# Reading the interface between a minibinder and a tetratricopeptide repeat protein

Target, a tetratricopeptide repeat protein from unclassified Spirochaetota (possibly one domain of it): MNVNDLLEEGRRSLKTKNYFTALDYFKQAYEIETDNPEVHYYLGITYGRMRRYEKSIEHLELVLKSELAFIHKIHVKMILGYIYTIQEKYDRALELFMSVVKSGIETAQAYAAIGYIMHKKGEVKEAIMNLYRAIEIDPKNANAHNSLGFILAEENINLDEALEECRKAVDLDPDNPAYLDSLGWVYYKMGKLPHAKSYIARALKHAPENEEIKKHLETIINS

Starting design, a 63-residue minibinder: MEKNLTPLEKKAISIVMDYLFSPSKSDYGSAEDILENLKKAGFKVDKKEVEKLFKKILKELEI

Here is the predicted structure of the unmutated complex.
């Protein structure tokens, strides 16, 4: 099989989530053409979906230095942005998401990620601005609503708006433990302890091993 | 900076990327989804034009 045949079979396996099979095809393509950016693109995606982040980064960073098309690089920047955010490498993640929006590809997902990262870096005003931009682009982005509401409550800026935003996230994805946790935390910040406890208990029902949610429950019970 | 892409093309790519990275929208979206979002953003487009653009974007990303 030539490289193009191996890439075709690998893509088919990737679409059906047969990641080990896809990886085997893409590795065979790699052995034939070790400097082919398209091979690195698919290896990086496959490793990323398998949560093998170090291998994913290795290949996807090579794609960014390559002559692959603009749309491939946008896709790779988004993937790497999320991986670096998971690894708490916020400066690199921010650089990648900012590169996406500065190129004119203004996604709600990128602005929401920028807002999250800005808050982690202590840039509260910039975080809020980017989250409003994400919501303007896609009013149904539950992550953006949740992040905005949580930040407003944590920073004690506007608890009424914080409640409205966190409720919207729950309305969009009612069983999401992160959203239920944030809504419960907003109620806690408002001094509404029965509501806070109810939502945190629902969050734990869906994520019983989540230590951060358990910590929030302990805080609420001991208040 | 991509100086050769039109505002329409950039917006269409943005919509596809939002679908691709959405937890609740686990596919690339559809030509109809792109059409609705483009009209909401103020673009004057028809269905045939959007279908052609959507196919171009998907072809560049994968098969």

The binder's first helix lies along target residues Ile71 to Tyr82 and Gly104 to Gln109. Its third helix meets target Ile71, His72 and His75, and its N-terminal loop rests on target Phe70.

Every structure here, and every gain, loss or tie, is computed rather than measured. Each step mutates the template, the best binder so far, and is compared with it. Several mutations are made together, so causes can only be inferred.

## Step 1

What do Lys10Arg, Lys25Arg and Ile63Met do to the starting design?

Prediction: The modelled interaction stays about the same. In helix 1, Arg10 trades packing on target Gly104 for a hydrogen bond to the Ser103 backbone. Loop residue Arg25 forms a salt bridge with target Asp138, and the C-terminal Met63 reaches target Lys15 and His75. These extra contacts bring no net gain, and the template is unchanged.

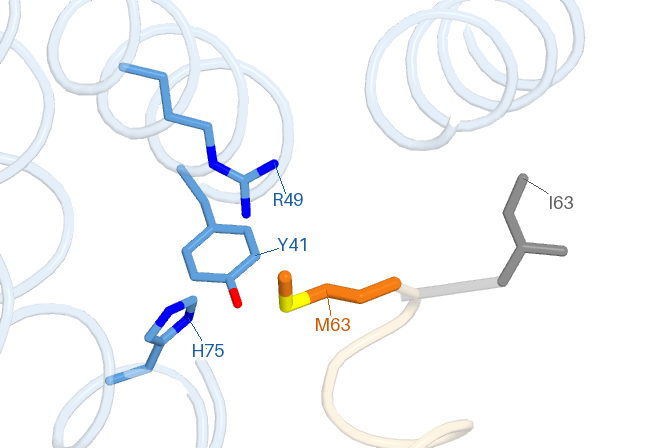
Ile63Met near target Tyr41, Arg49 and His75, with the old binder laid onto the new pose, the old side chain gray, the new one orange and target residues blue. In every panel, a dashed line is a polar contact in that particular model; a bond that most other predictions lack is treated as absent in the text.

## Step 2

How does the binder fare with Leu5Met, Asp18Asn, Pro23Met and Glu60Lys?

Prediction: The modelled interaction gets much weaker. Asp18, in helix 1, packs against target Thr107 to Gln109 and hydrogen-bonds to the backbone of Ala108 and Gln109. Asn18 gives this up for a bond to target Asp138. A carboxylate probably suits the exposed backbone NH groups at the start of that target helix. Met5 and Lys60 keep their predecessors' contacts, while Met23 makes no lasting one.

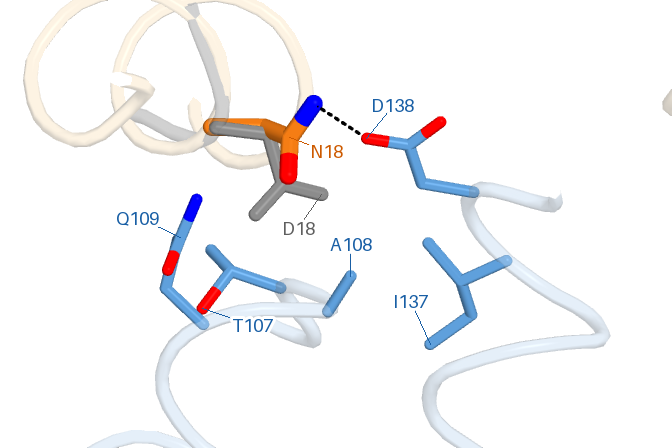
Asp18Asn beside target Thr107, Ala108, Gln109 and Asp138.

## Step 3

What follows from Glu2Val, Met17Ser and Asp18Ser?

Prediction: A far weaker modelled interaction, with no reliable placement of the binder. In the template, Glu2 rests on target Phe70 and Met17 on target Ile74 and His75. Two short serines in helix 1 plausibly sacrifice both Met17's nonpolar packing and Asp18's hydrogen bonds.

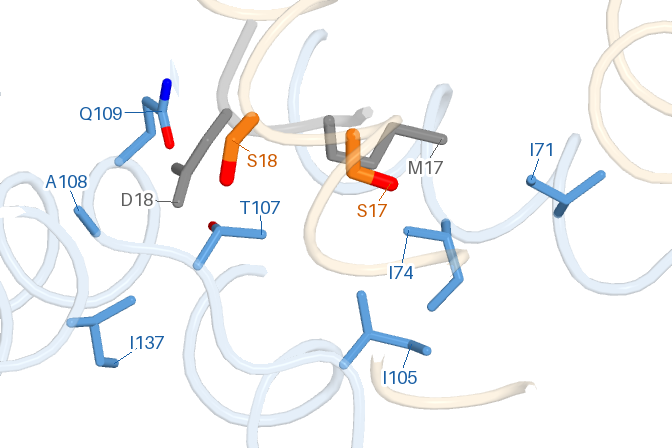
Met17Ser and Asp18Ser with target Ile74, Thr107, Ala108 and Gln109.

## Step 4

What happens with Ser14Ala, Leu20Met and Glu62Asp?

Prediction: The modelled interaction gets stronger, and this design becomes the template. In helix 1, Ala14 exchanges serine's hydrogen bond to the target Glu106 backbone for packing on Ile105 and Thr107. Met20 settles on target His75, which leucine only grazed.

In the C-terminal loop, Glu62 only brushed target Tyr42. Asp62 bonds to it through a backbone hydrogen bond and forms salt bridges with target Arg11 and Lys15, while binder Ile63 also packs on Tyr42. Any of the three mutations may contribute.

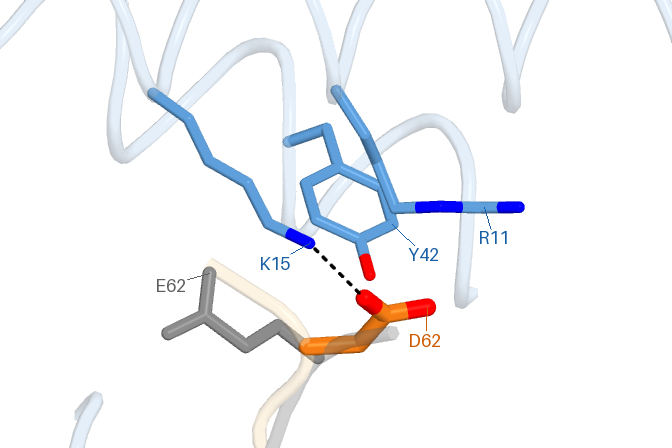
Glu62Asp among target Arg11, Lys15 and Tyr42.

## Step 5

How does the template respond to Met1Tyr, Phe21Leu, Pro23Gln and Asp62Asn?

Prediction: The modelled interaction weakens. Phe21, in helix 1, packs against target His75, Met78, Ile79, Tyr82 and Gln109. Of these, Leu21 packs only on Met78, suggesting it underfills the patch. Neutral Asn62 loses both salt bridges, and the template's bridge from Lys25 to target Asp138 also goes. Tyr1 and Gln23 make little or no contact.

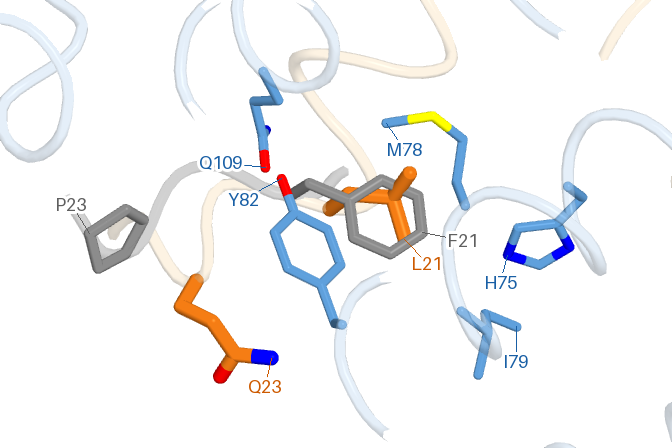
Phe21Leu and Pro23Gln near target His75, Met78, Ile79, Tyr82 and Gln109.

## Step 6

What is the effect of Leu5Phe, Asp18Phe, Met20Gln and Asp62Asn?

Prediction: The modelled interaction is much weaker. Phe18 touches target Gln109 and Asp138, but its ring cannot accept hydrogen bonds as aspartate does, and the bond to target Ala108 disappears. Polar Gln20 hardly reaches target His75, and Asn62 again lacks salt bridges. Phe5 stays on target Phe70.

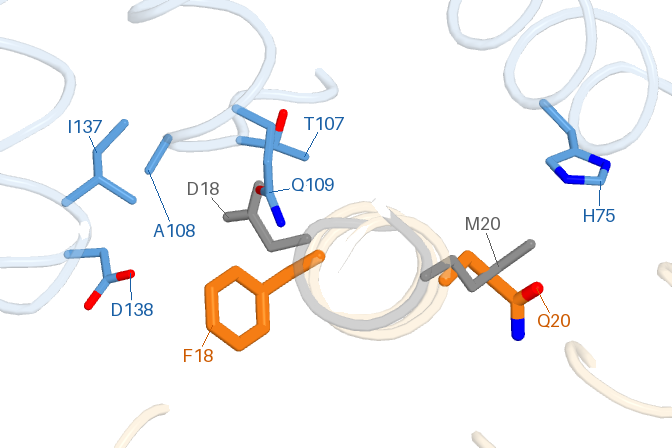
Asp18Phe and Met20Gln with target His75, Ala108, Gln109 and Asp138.

## Step 7

What comes of Lys10Leu, Ala14Asp and Phe21Tyr, all in helix 1?

Prediction: The modelled interaction weakens sharply, and no dependable pose emerges. Asp14 would put a charge where alanine packs on target Ile105 and Thr107, and Tyr21 would add a hydroxyl to a largely nonpolar patch. Leu10 also removes the lysine lying along target Gly104 and Ile105. Without a pose, these remain guesses.

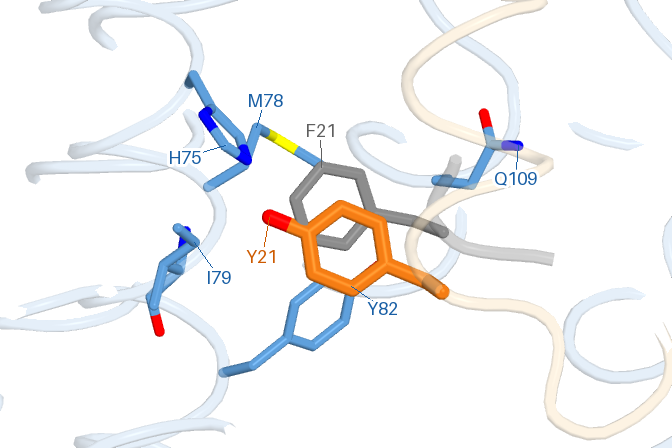
Phe21Tyr with target His75, Met78, Ile79 and Tyr82.

## Step 8

Where do Lys10Ile, Ile13Leu and Phe21Gln leave the binder?

Prediction: With a much weaker modelled interaction. Gln21 keeps target Met78 and Gln109 but loses His75, Ile79 and Tyr82; a flexible amide seems a poor substitute for the broad ring. Ile10 keeps target Ile105 but loses Gly104, while Leu13 preserves the packing on target Ile71 and Ile105.

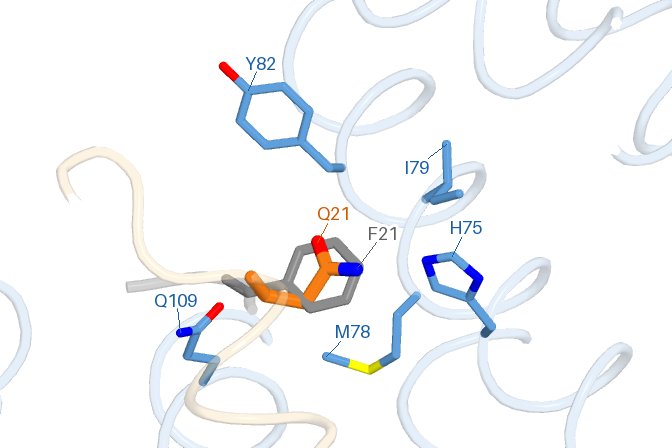
Phe21Gln facing target Met78, Ile79, Tyr82 and Gln109.

## Step 9

What do Leu5Tyr, Met17Phe, Ser22Glu and Asp62Asn bring?

Prediction: Little change in the modelled interaction, so the template stays. Tyr5 remains on target Phe70, Phe17 adds target Ile71 to methionine's contacts, and loop residue Glu22 hydrogen-bonds to target Gln109. Asn62 again gives up the salt bridges. Either the new contacts compensate or those bridges matter only modestly.

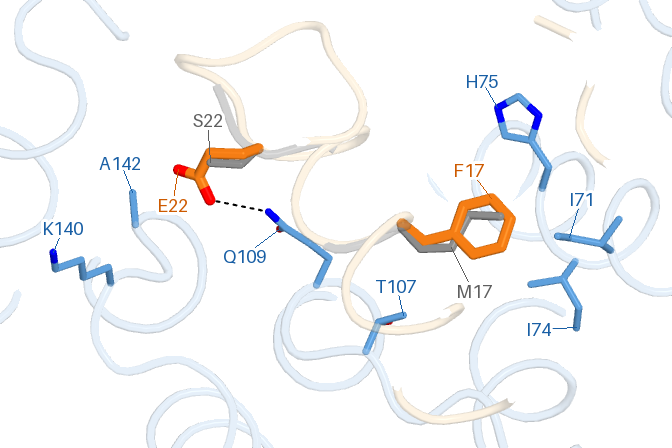
Met17Phe and Ser22Glu near target Ile71, Ile74, His75 and Gln109.

## Step 10

How do Ala14Val, Glu60Leu and Leu61Phe affect the design?

Prediction: The modelled interaction becomes far weaker. Val14 adds contact with target Glu106, but binder Lys10 leaves target Gly104 and Ile105, Met17 leaves target His75, and Asp18 sits near the like-charged target Asp138. Extra bulk may be shifting helix 1. In helix 3, Leu60 loses target Ile71, while Phe61 retains Ile71 and His75.

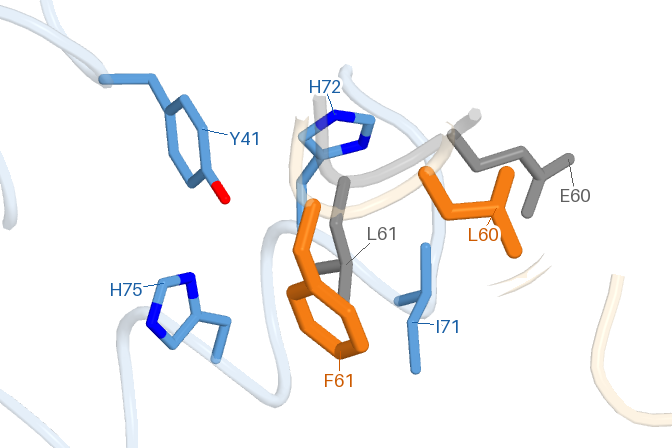
Glu60Leu and Leu61Phe beside target Ile71, His72 and His75.

## Step 11

What results from Lys3Asn, Leu5Pro, Met20Leu and Ser24Thr?

Prediction: The modelled interaction holds roughly steady, and the template is kept. Pro5 still packs on target Phe70, and Leu20 here packs on target His75 as methionine does. In the loops, Asn3 grazes the target and Thr24 gains contact with target Asp173. Methionine thus appears dispensable at position 20.

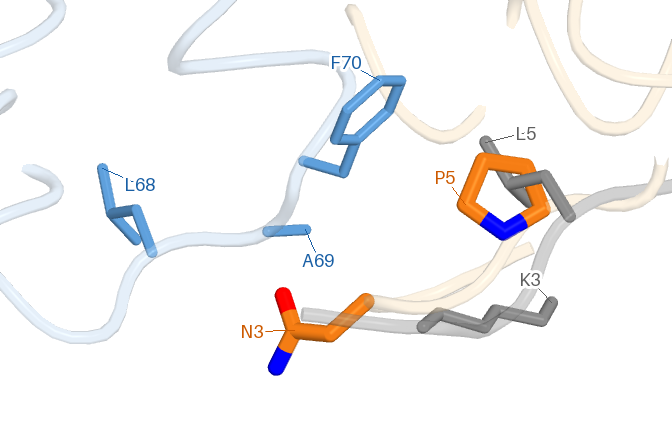
Lys3Asn and Leu5Pro near target Leu68, Ala69 and Phe70.

## Step 12

What happens with Leu5Glu, Ala14Glu, Phe21Lys and Leu61Met?

Prediction: The modelled interaction is far weaker, and the binder's position is uncertain. Charges replace three nonpolar side chains that pack on target Phe70, Ile105 and the patch around Met78. Burying those charges would probably be costly. Met61 is a milder change, but its effect cannot be separated.

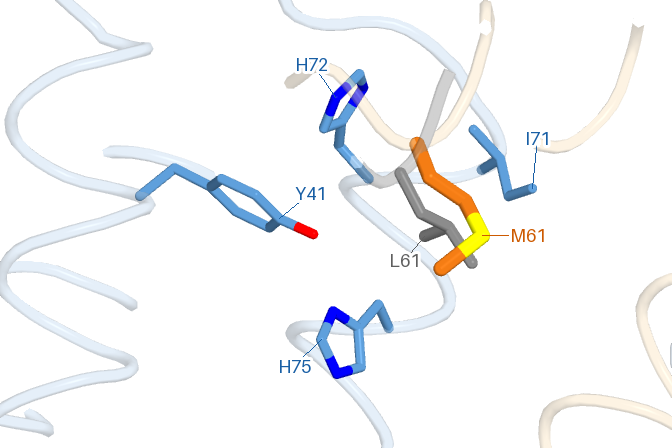
Leu61Met near target Ile71, His72 and His75, with the variant laid onto the template's pose.

## Step 13

How does the binder fare with Ala14Lys, Asp18Ser and Ile63Lys?

Prediction: Again the modelled interaction weakens greatly, with no trustworthy pose. Lys14 is long and charged where alanine fits, and Ser18 lacks the carboxylate. Lys63 replaces an isoleucine packed on target Tyr41 and Tyr42, and might be repelled by target Arg11 and Lys15.

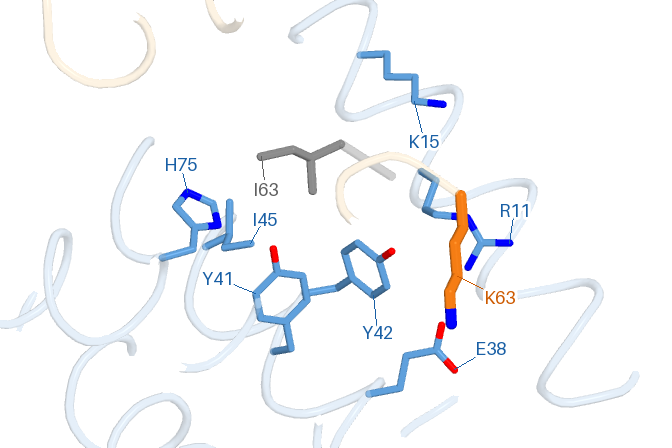
Ile63Lys near target Arg11, Lys15, Tyr41 and Tyr42, with the variant laid onto the template's pose.

## Step 14

What follows from Lys11Leu, Ser22Leu, Ile57Ala and Leu61Arg?

Prediction: A much weaker modelled interaction, without a convincing pose. Binder Lys11 and Ser22 scarcely touch the target, so suspicion falls on helix 3. There Ile57 and Leu61 both pack on target Ile71; alanine offers less surface, and arginine brings a charge to a nonpolar contact.

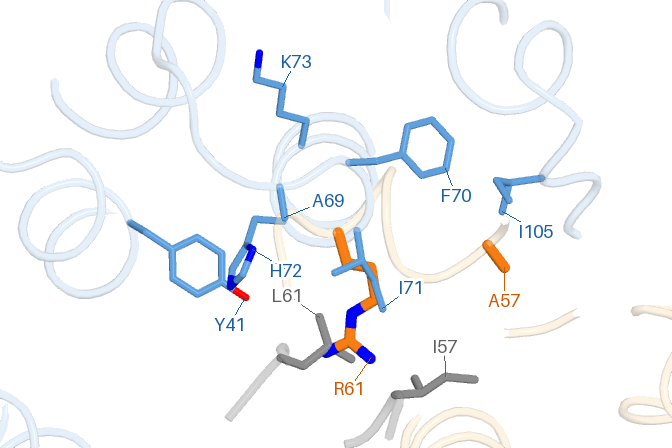
Ile57Ala and Leu61Arg near target Phe70, Ile71 and His72, with the variant laid onto the template's pose.

## Step 15

What is the effect of Lys25Tyr, Glu60Gln and Leu61Thr?

Prediction: The modelled interaction gets much weaker. Tyr25 forfeits the salt bridge to target Asp138. The shorter Thr61 keeps target Ile71 but loses His75, and binder Ile63 leaves target Tyr41 and Tyr42, suggesting a loosened C-terminal end. Gln60 keeps glutamate's contacts.

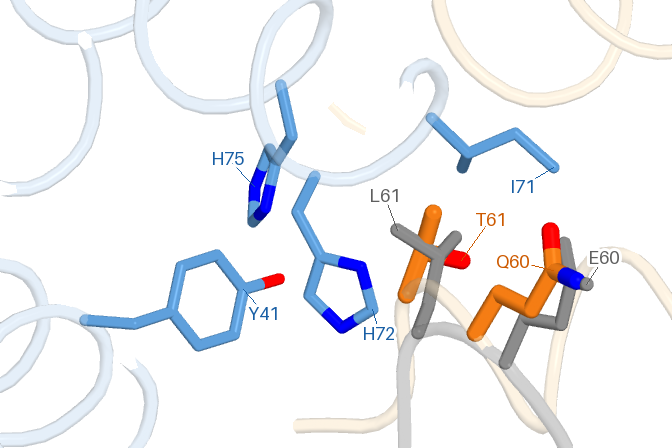
Glu60Gln and Leu61Thr with target Tyr41, Ile71, His72 and His75.

## Step 16

What comes of Lys3Asn, Ser24Thr, Tyr28Phe and Glu60Gln?

Prediction: The modelled interaction strengthens, making this the new template. Thr24 packs on target Asp173, and binder Lys10 gains a hydrogen bond to the target Ser103 backbone. Gln60 retains its contacts with target Ile71 and His72, while Asn3 and loop residue Phe28 make no lasting contact. Both new contacts also appear in step 11 without benefit, so the contacts leave this gain unexplained.

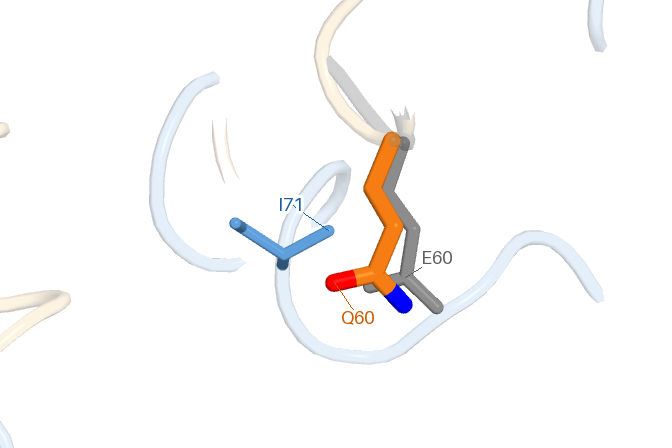
Glu60Gln beside target Ile71.

## Step 17

How does the template respond to Leu5Pro, Ala14Leu and Asp62Glu?

Prediction: The modelled interaction weakens greatly. Leu14 adds contact with target Glu106, while binder Asp18 loses target Ala108 and approaches the negative Asp138, again suggesting crowding at position 14. The longer Glu62 keeps its bridge to target Arg11, loses Lys15 and nears the like-charged Glu38. Pro5 stays on target Phe70.

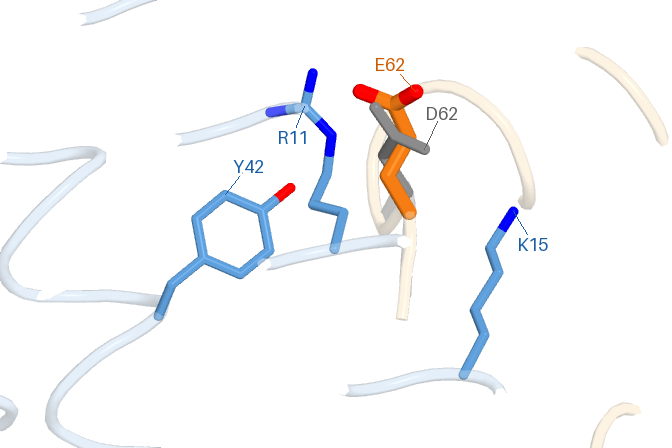
Asp62Glu among target Arg11, Lys15 and Tyr42.

## The resulting design

The best design comes from step 16, with a confidently modelled interface and a stronger predicted interaction than the start. It carries Ser14Ala, Leu20Met and Glu62Asp from step 4, plus Lys3Asn, Ser24Thr, Tyr28Phe and Glu60Gln.

Final sequence: MENNLTPLEKKAIAIVMDYMFSPTKSDFGSAEDILENLKKAGFKVDKKEVEKLFKKILKQLDI

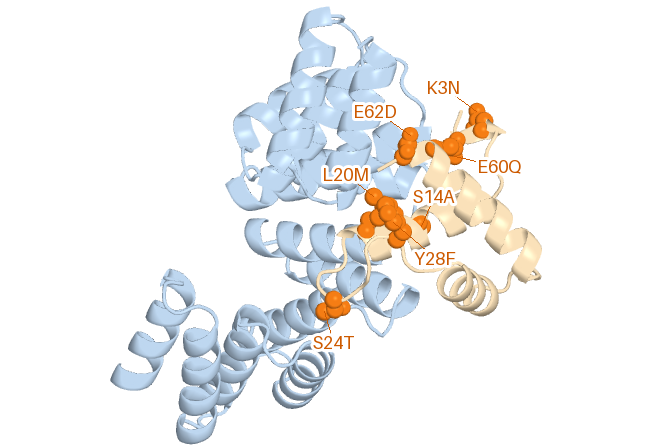
The whole final complex, with the target pale blue, the binder pale orange and side chains that differ from the start as orange spheres.

## What this target wants

The predictions favor a first helix with small alanine at position 14 against target Ile105 and Thr107, aspartate at 18 against the target Ala108 and Gln109 backbone, and phenylalanine at 21 on the patch around target Met78. Nonpolar residues at 13, 17 and 20 cover target Ile71, Ile74 and His75, with some latitude at 17 and 20.

At the C-terminal end, they favor leucine at 61 on target Ile71 and His75. Aspartate at 62 complements target Arg11 and Lys15, though asparagine can be accommodated, and a nonpolar residue at 63 suits target Tyr41 and Tyr42. Position 5 accepts varied uncharged side chains on target Phe70.

The predictions argue against bulk or charge at 14 and against replacing Asp18, Phe21 or Leu61. Every variant doing so has a weaker modelled interaction, although none tests such a mutation alone.